# Mutations in an antibody Fv designed against a FAS1-like dehydratase domain

The target was a FAS1-like dehydratase domain-containing protein from Chloroflexota.

Target sequence: MDYSALKTGEIISSESIHLDRETVANFRNAVDDQSLLSICAEGETLVPPMAAAALSFRGAIKALEIPGGTLHLSQEITFYKSLNVGNKIKCEATITRNSIRKELRFIQIETCVTDEIKDKVLIGKSTITIPEVNQNE

Starting Fv, numbered sequentially along each chain: VH: EVQLVESGGGLVQPGGSLRLSCAASGFTFSNSNIHWVRQAPGKGLEWVASIMVMFLMPSYADSVKGRFTISADTSKNTAYLQMNSLRAEDTAVYYCARYVSPSSLYWGQGTLVTVSS VL: DIQMTQSPSSLSASVGDRVTITCRASQSIGSVLAWYQQKPGKAPKLLIYSATSLQSGVPSRFSGSRSGTDFTLTISSLQPEDFATYYCQQLLSNPWTFGQGTKVEIK

The predicted pose of the binder on its target:
């Protein structure tokens, strides 16, 4: 991945996600959140807010082909409404910073999640660093 | 103060399962990169798995892919290593480590896993 | 995967000796290399980060250097507490890889 080619303002991921039981369950296994196992199976099941936030970044992280050694420096998430199993969301991720200092590249990603009626669900901002190796070394 | 405390090690038969925990305190867990590194008795250090907690992005060494699963629970500030289909060569002290920056790499005390008949 | 070749595998030295341990990366890793000291029953202790930078609380007799893909840990005057095993590690990419270790023993 040539990170120097990423432009500020670039949309690096745009995907629609159906929050079916399998998708939420697979995410729960990664977070190991036992509190969700007690939610009634016949009714609506809440999607954990942090699960929704993590899903919002998933496309961007895949598109960036994040190498080992990547560090997560900061996180800012604003939640507007809850989600339930069965909801469909649209996640868009934008590069808002791409700069180098010393041997580290700083990339800031902003995500916006909307529901089926285009209401805002969350806005996420994450800053990550990727080790940079000079090509002359 | 940054602290990482591993637990869950013990004696298990080949083919068995064990779940290790890495309890974290003194830092922001949700933006952490958590790594598991193991050391067989009398041997060197071997990286096992890592997770970027916020993104829930696991990564695995080839030697453990399909058998081990790394996960994290942000409500408990704890990372886990689920180890299935254990083999004698998985016998090691398992360390968790938090990597924040080159100067900020913190190790727990380790927990011993013994896989033996 | 990036291979780290560390030498020697062991050495014997006396208090006051200058000790040099080397590590070679199989490809360029820049300065994304750490040196550790490990004593029996303990977790590794970070000595040097970014190939040349001394970690806080580590005595100044420890130093690191880099020439291309060759990295060196130097102990300028060995002390009794320095008898341990030392590891290098690249942190550029997963899998993290370590040198096989250098055991420093009392002569």
């Amino acid at each position: 991945m040539d990170y120097s080619a990423l432009k500020t303002g670039e949309i690096i991921s745009s995907e629609s996600i159906h929050l079916d039981r399998e998708t939420v369950a697979n995410f729960r296994n990664a977070v190991d959140d036992q509190s969700l196992l007690s939610i009634c199976a016949e009714g609506e099941t809440l999607v954990p807010p942090m699960a929704a936030a993590a899903l919002s970044f998933r496309g961007a992280i895949k598109a960036l082909e994040i190498p080992g050694g990547t560090l997560h420096l900061s996180q800012e998430i604003t939640f507007y409404k809850s989600l339930n199993v069965g909801n469909k969301i649209k996640c868009e991720a934008t590069i808002t910073r791409n700069s180098i200092r010393k041997e580290l590249r700083f990339i800031q990603i902003e995500t916006c999640v909307t529901d089926e009626i285009k209401d805002k669900v969350l806005i996420g901002k994450s800053t990550i660093t990727i080790p940079e190796v000079n090509q002359n070394e | 103060e940054v602290q990482l405390v591993e637990s869950g090690g013990g004696l298990v038969q080949p083919g068995g399962s064990l779940r290790l925990s890495c309890a974290a305190s003194g830092f922001t867990f949700s933006n952490s990169n958590i790594h598991w590194v193991r050391q067989a008795p009398g041997k060197g250090l071997e990286w096992v798995a890592s997770i970027m907690v916020m993104f829930l992005m696991p990564s695995y060494a080839d030697s453990v892919k399909g058998r081990f699963t790394i996960s994290a629970d942000t409500s408990k500030n704890t990372a886990y290593l689920q180890m299935n289909s254990l083999r004698a060569e998985d016998t090691a002290v398992y360390y968790c480590a938090r990597y924040v920056s080159p100067s900020s790499l913190y190790w727990g005390q380790g927990t011993l896993v013994t896989v033996s008949s | 995967d990036i291979q780290m070749t560390q030498s020697p595998s062991s050495l014997s030295a006396s208090v006051g000796d200058r000790v040099t341990i080397t590590c070679r990366a199989s490809q360029s890793i820049g300065s994304v290399l750490a040196w550790y000291q490990q004593k029996p029953g303990k977790a590794p202790k970070l000595l040097i980060y970014s190939a040349t930078s001394l970690q806080s609380g580590v005595p100044s007799r420890f130093s690191g250097s880099r020439s291309g893909t060759d990295f060196t840990l130097t102990i300028s005057s060995l002390q009794p507490e320095d008898f341990a095993t030392y590891y290098c590690q690249q942190l550029l990419s997963n899998p993290w890889t370590f040198g096989q270790g250098t055991k420093v023993e009392i002569k």

All structures and binding effects described here were computed rather than measured.

## Heavy-chain I51L

The starting Fv served as the first template, the best design so far against which a variant was judged. Heavy-chain Ile51, in CDR-H2, only grazed target Ala30. Overall, I51L left predicted binding unaffected. Leu51 made no persistent target contact, and heavy-chain Asn33 lost its hydrogen bond to the backbone of target Thr70. Position 51 appeared peripheral, and the template was unchanged.

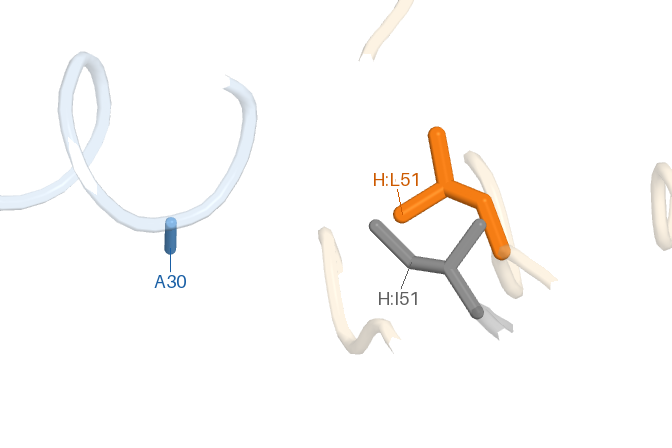
Heavy-chain I51L near target Ala30, with the old side chain in gray, the new one in orange and the target in blue. Only one of the repeated predictions is pictured each time, with dashes for its possible hydrogen bonds; the description keeps to bonds found in a majority of the models.

## Light-chain L92Y

Light-chain Leu92, in CDR-L3, rested against Val133 in a target loop. In terms of predicted binding, L92Y was a step backward from the template. The tyrosine could not be placed with confidence, so no specific contact explained the loss, although its ring may have been too bulky for the site. Leucine was retained.

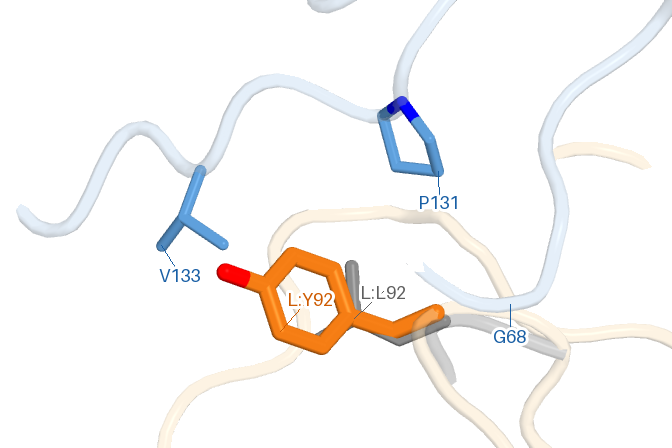
Light-chain L92Y with target Gly68, Pro131 and Val133.

## Heavy-chain M57Y

Heavy-chain Met57, in CDR-H2, lay against Ile61 on a target helix. The predicted consequence of M57Y was strengthened binding. Tyr57 met the same isoleucine, so no new partner accounted for the gain. A rigid ring may have covered this hydrophobic surface better than flexible methionine did. This variant became the template.

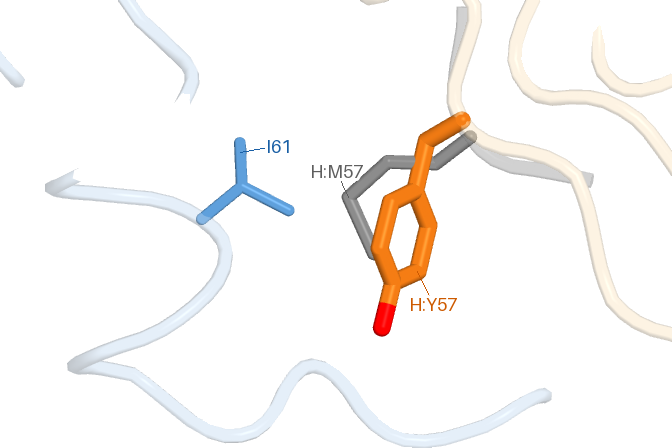
Heavy-chain M57Y beside target Ile61.

## Light-chain N94F

Light-chain Asn94, in CDR-L3, touched Gly68 in a target loop. Carrying N94F, the Fv was predicted to bind more strongly than the template. Phe94 covered both Gly68 and Gly69, plausibly because glycines leave their backbone accessible to a flat ring.

The heavy chain also gained packing contacts, Asn33 with target His72, Met52 with target Leu71 and Tyr57 with target Ile66. Hydrogen bonds to the target from heavy-chain Ser30 and Asn31 and the backbone of light-chain Leu92 were lost, a cost that the packing apparently outweighed. N94F was carried forward.

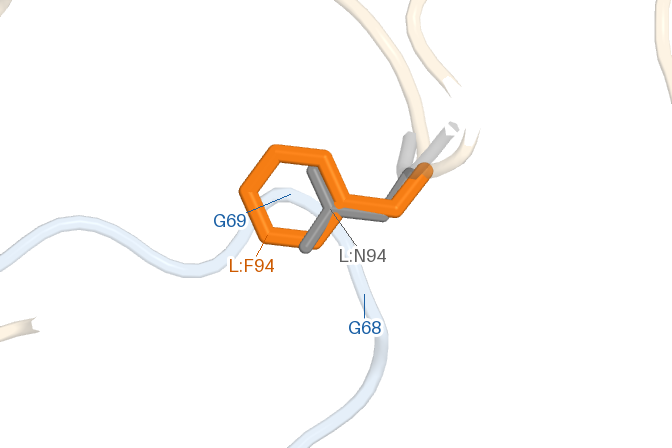
Light-chain N94F with target Gly68 and Gly69, the old binder superimposed on the new pose.

## Heavy-chain Y57M

Heavy-chain Tyr57 now contacted target Ile61 and Ile66, and Y57M restored the original residue in the presence of light-chain Phe94. With this mutation, the Fv was expected to rank below the template as a binder. Methionine kept Ile66 but lost Ile61, suggesting that the broader ring was better able to span the isoleucines. Tyrosine stayed.

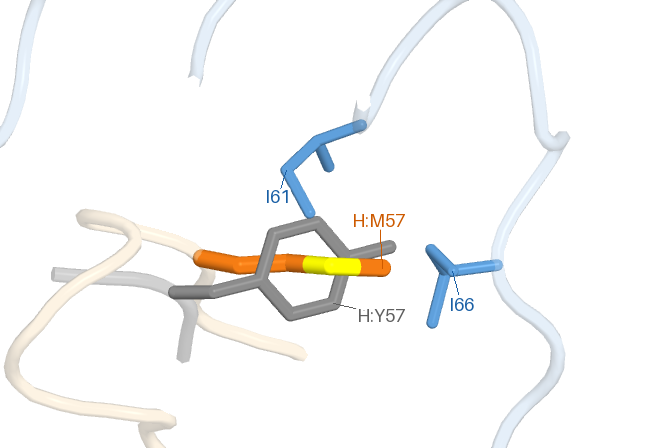
Heavy-chain Y57M with target Ile61 and Ile66.

## Light-chain G30R

Light-chain Gly30, in CDR-L1, made only marginal contact with target Glu103 and Val133. The net result of G30R was poorer predicted binding. Arg30 nevertheless lay against target Glu103, Glu132, Val133 and Asn134 and hydrogen-bonded to the backbones of the glutamates. These contacts did not explain the loss. Desolvating and ordering a long charged side chain, or giving up the backbone freedom of glycine, may have cost more than they returned. The mutation was dropped.

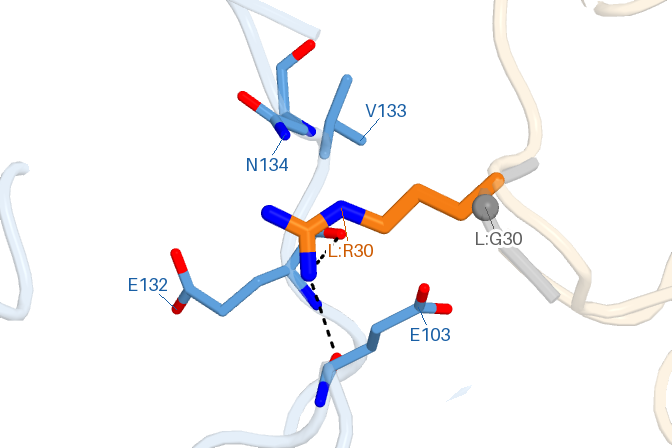
Light-chain G30R among target Glu103, Glu132, Val133 and Asn134.

## Heavy-chain F55M

Heavy-chain Phe55, in CDR-H2, sat between target helix residues Phe57 and Ile61 and target strand residues His72, Ser126 and Ile128. For computed binding, F55M was a setback relative to the template. Methionine lost Ile61 and Ser126, and heavy-chain Met54 lost target Ala53. The narrower side chain probably filled the site less completely, and a salt bridge gained between light-chain Arg66 and target Glu137 did not appear to compensate. Phenylalanine was kept.

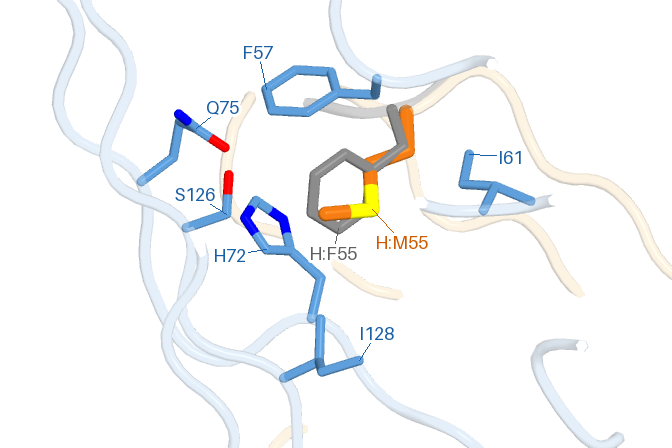
Heavy-chain F55M with target Phe57, Ile61, His72, Gln75, Ser126 and Ile128.

## Light-chain F94V

Light-chain Phe94 lay across target Gly68 and Gly69. The modelled consequence of F94V was greatly weakened binding. Valine reached only Gly68. Heavy-chain Asn33 also lost its packing against target His72 and its hydrogen bond to that residue's backbone, while heavy-chain Met52 lost target Leu71. The ring thus seemed to support the fit of both chains, and it remained in the template.

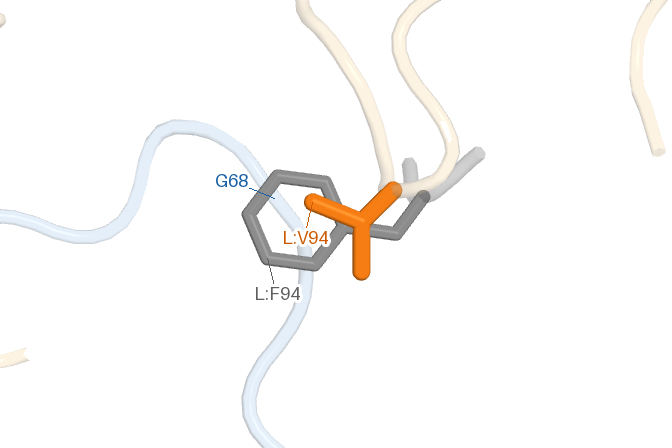
Light-chain F94V beside target Gly68, the old binder superimposed on the new pose.

## Light-chain I29L

Light-chain Ile29, in CDR-L1, brushed target Val133. Carrying I29L, the Fv formed a predicted interaction that matched that of the template. Leucine touched Val133 just as lightly, and heavy-chain Asn31 gained contact with target His72. Exchanging isomers at the rim of the interface apparently mattered little, and the mutation was not adopted.

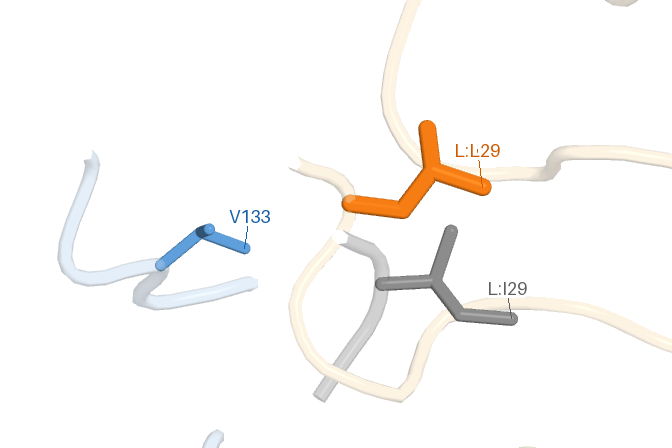
Light-chain I29L near target Val133.

## Heavy-chain F55L

The ring of heavy-chain Phe55 contacted target Phe57, Ile61, His72, Ser126 and Ile128. With F55L, the Fv was predicted to rank below the template as a binder. Leucine held only Phe57 and His72, and heavy-chain Met52, Met54 and Tyr57 lost target Leu71, Ala53 and Ile66, respectively. New contacts arose elsewhere, including heavy-chain Pro102 with target Leu104, but seemingly could not make up for an underfilled site. The template was unchanged.

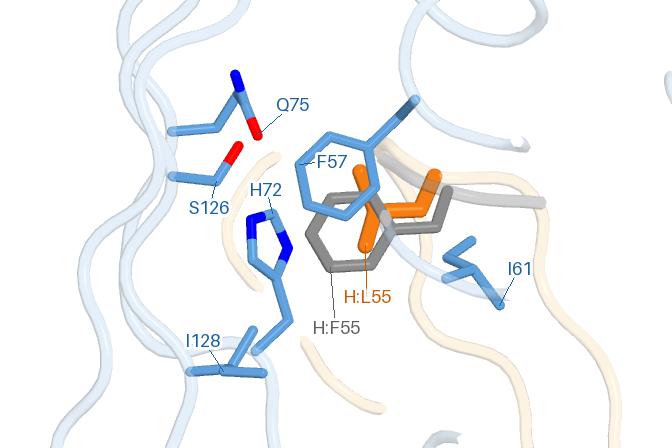
Heavy-chain F55L with target Phe57, Ile61, His72, Gln75, Ser126 and Ile128.

## Light-chain V32F

In the template, light-chain Val32 of CDR-L1 rested against target Glu103. The overall result of V32F was a large improvement in predicted binding. Phe32 kept Glu103 and also reached target Leu104, Pro131 and Val133, while heavy-chain Asn31 gained contact with target His72. The ring probably buried a hydrophobic patch that valine was too short to cover. This variant became the template.

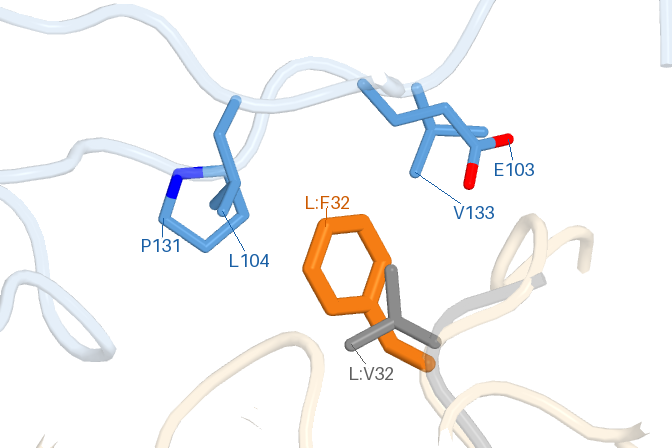
Light-chain V32F with target Glu103, Leu104, Pro131 and Val133.

## Light-chain L92S

Light-chain Leu92 now contacted target Pro131 and Val133. In terms of predicted binding, L92S was neither a gain nor a loss. Serine only skimmed these residues and target Gly68 and Gly69, and light-chain Ser28 gained a hydrogen bond to the backbone of target Asn134. Together with L92Y, this suggested that the position tolerated shrinkage better than added bulk, although the templates differed. Leucine was retained.

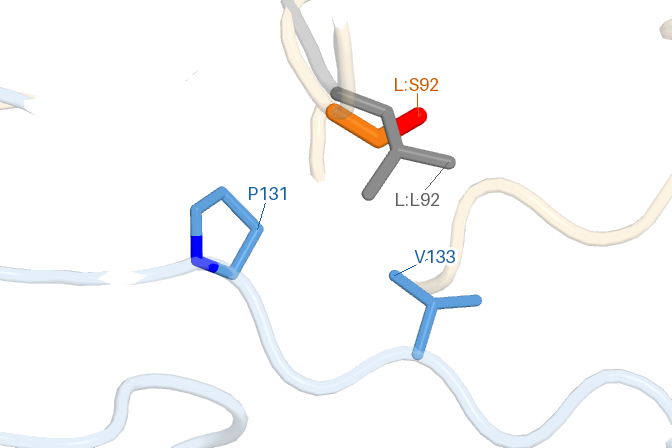
Light-chain L92S beside target Pro131 and Val133.

## Light-chain F94I

F94I placed isoleucine where light-chain Phe94 had covered target Gly68 and Gly69. The computed consequence was weakened binding. Like valine, isoleucine reached only Gly68. Heavy-chain Asn33 lost its packing against target Leu71 and His72, and its hydrogen bond moved from the backbone of His72 to that of Thr70. Despite some contacts gained elsewhere, a branched aliphatic group again seemed a poor substitute for a flat ring. Phe94 stayed.

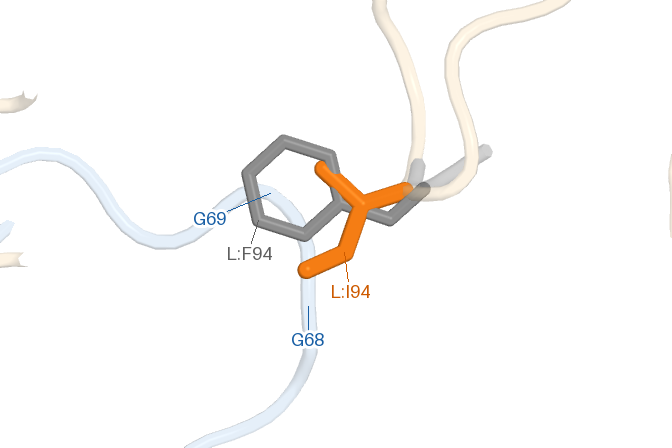
Light-chain F94I with target Gly68 and Gly69.

## Heavy-chain L56I

Heavy-chain Leu56, in CDR-H2, leaned on Phe27 in a target helix. Carrying L56I, the Fv was predicted to bind about as well as the template. Isoleucine kept Phe27 and added target Ala54, suggesting that either aliphatic shape suited this nonpolar surface. The mutation was not carried forward.

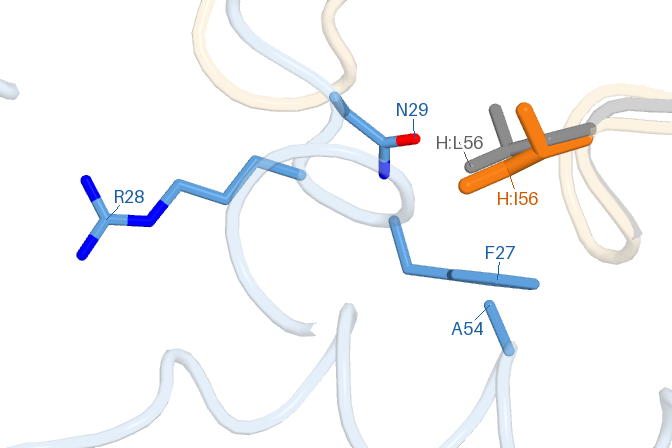
Heavy-chain L56I with target Phe27, Arg28, Asn29 and Ala54.

## Heavy-chain S30V

Heavy-chain Ser30, in CDR-H1, hydrogen-bonded to target Gln75 in this template. With S30V, the Fv was expected to rank alongside the template as a binder. Valine gave up that bond, but packed against target Met50 and hydrogen-bonded through its own backbone to target His72. The exchange appeared roughly even, and serine was kept.

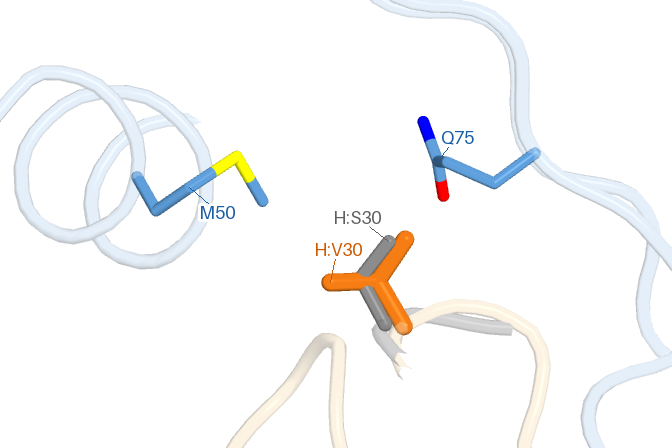
Heavy-chain S30V near target Met50 and Gln75.

## Heavy-chain N33F

Heavy-chain Asn33, in CDR-H1, lay against target strand residues Leu71 and His72 and hydrogen-bonded to the His72 backbone. On balance, N33F gave poorer predicted binding. Phe33 touched only target Thr70, and heavy-chain Met52, Met54 and Val100 lost target Leu71, Ala54 and Leu73, respectively, although the light chain gained polar contacts. The ring could not replace the amide's hydrogen bond and probably crowded its neighbours away from the strand. The mutation was dropped.

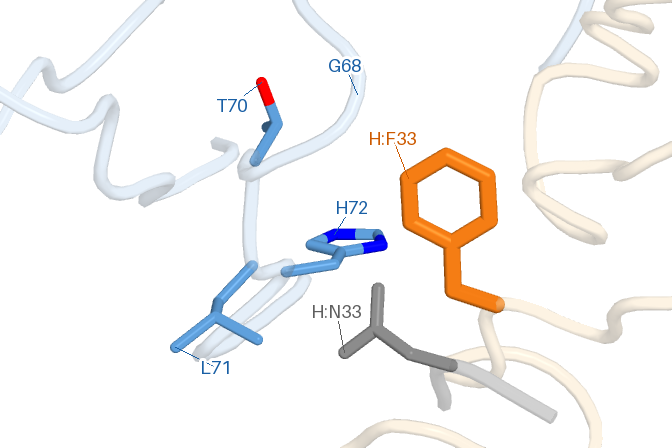
Heavy-chain N33F with target Gly68, Thr70, Leu71 and His72.

## Heavy-chain F55E

F55E placed glutamate where heavy-chain Phe55 had met target Phe57, Ile61, His72, Ser126 and Ile128. In predicted binding, this was a large step backward from the template. Glutamate touched Ile61 and His72 and hydrogen-bonded to the histidine, but lost the other partners. Heavy-chain Met54 also lost target Ala53 and Ala54, and heavy-chain Val100 lost target Leu73. Burying a charge in a mostly nonpolar site probably added a desolvation penalty to the incomplete filling inferred for methionine and leucine. Phe55 was retained.

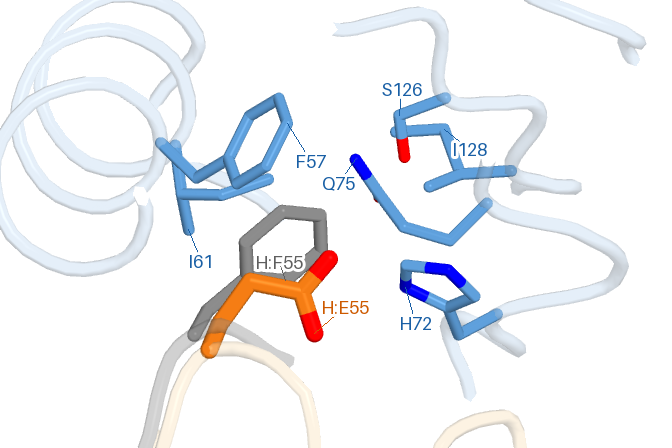
Heavy-chain F55E with target Phe57, Ile61, His72, Gln75, Ser126 and Ile128.

## Heavy-chain M57Y with light-chain V32F/N94F

The best design combined heavy-chain M57Y with light-chain V32F/N94F. It was predicted to bind far better than the starting Fv, and its interface was modelled with confidence.

Final sequence: VH: EVQLVESGGGLVQPGGSLRLSCAASGFTFSNSNIHWVRQAPGKGLEWVASIMVMFLYPSYADSVKGRFTISADTSKNTAYLQMNSLRAEDTAVYYCARYVSPSSLYWGQGTLVTVSS VL: DIQMTQSPSSLSASVGDRVTITCRASQSIGSFLAWYQQKPGKAPKLLIYSATSLQSGVPSRFSGSRSGTDFTLTISSLQPEDFATYYCQQLLSFPWTFGQGTKVEIK

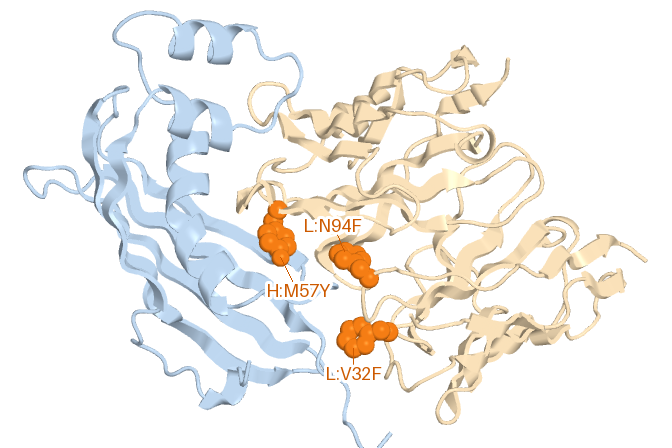
The final complex, with the target in pale blue, the Fv in pale orange and the side chains that differ from the start as orange spheres.

The predictions favored aromatic side chains at four positions. Heavy-chain Phe55 filled the site between the target's helix and strands, and heavy-chain Tyr57 spanned target Ile61 and Ile66. Light-chain Phe94 covered target Gly68 and Gly69, while light-chain Phe32, which brought the largest predicted gain, covered target Leu104, Pro131 and Val133. Beside the backbone of target His72, by contrast, the small polar heavy-chain Asn33 was preferred to phenylalanine. Heavy-chain Met52 and Met54 also packed extensively, and salt bridges joined heavy-chain Arg19 to target Asp32 and light-chain Arg66 to target Glu137, but their importance was untested.

Heavy-chain positions 30, 51 and 56 and light-chain positions 29 and 92 accepted similar-sized or smaller residues without predicted gain. The predictions disfavored tyrosine at light-chain 92, arginine at light-chain 30 and every non-aromatic replacement tried for the interface rings, above all valine at light-chain 94 and a negative charge at heavy-chain 55.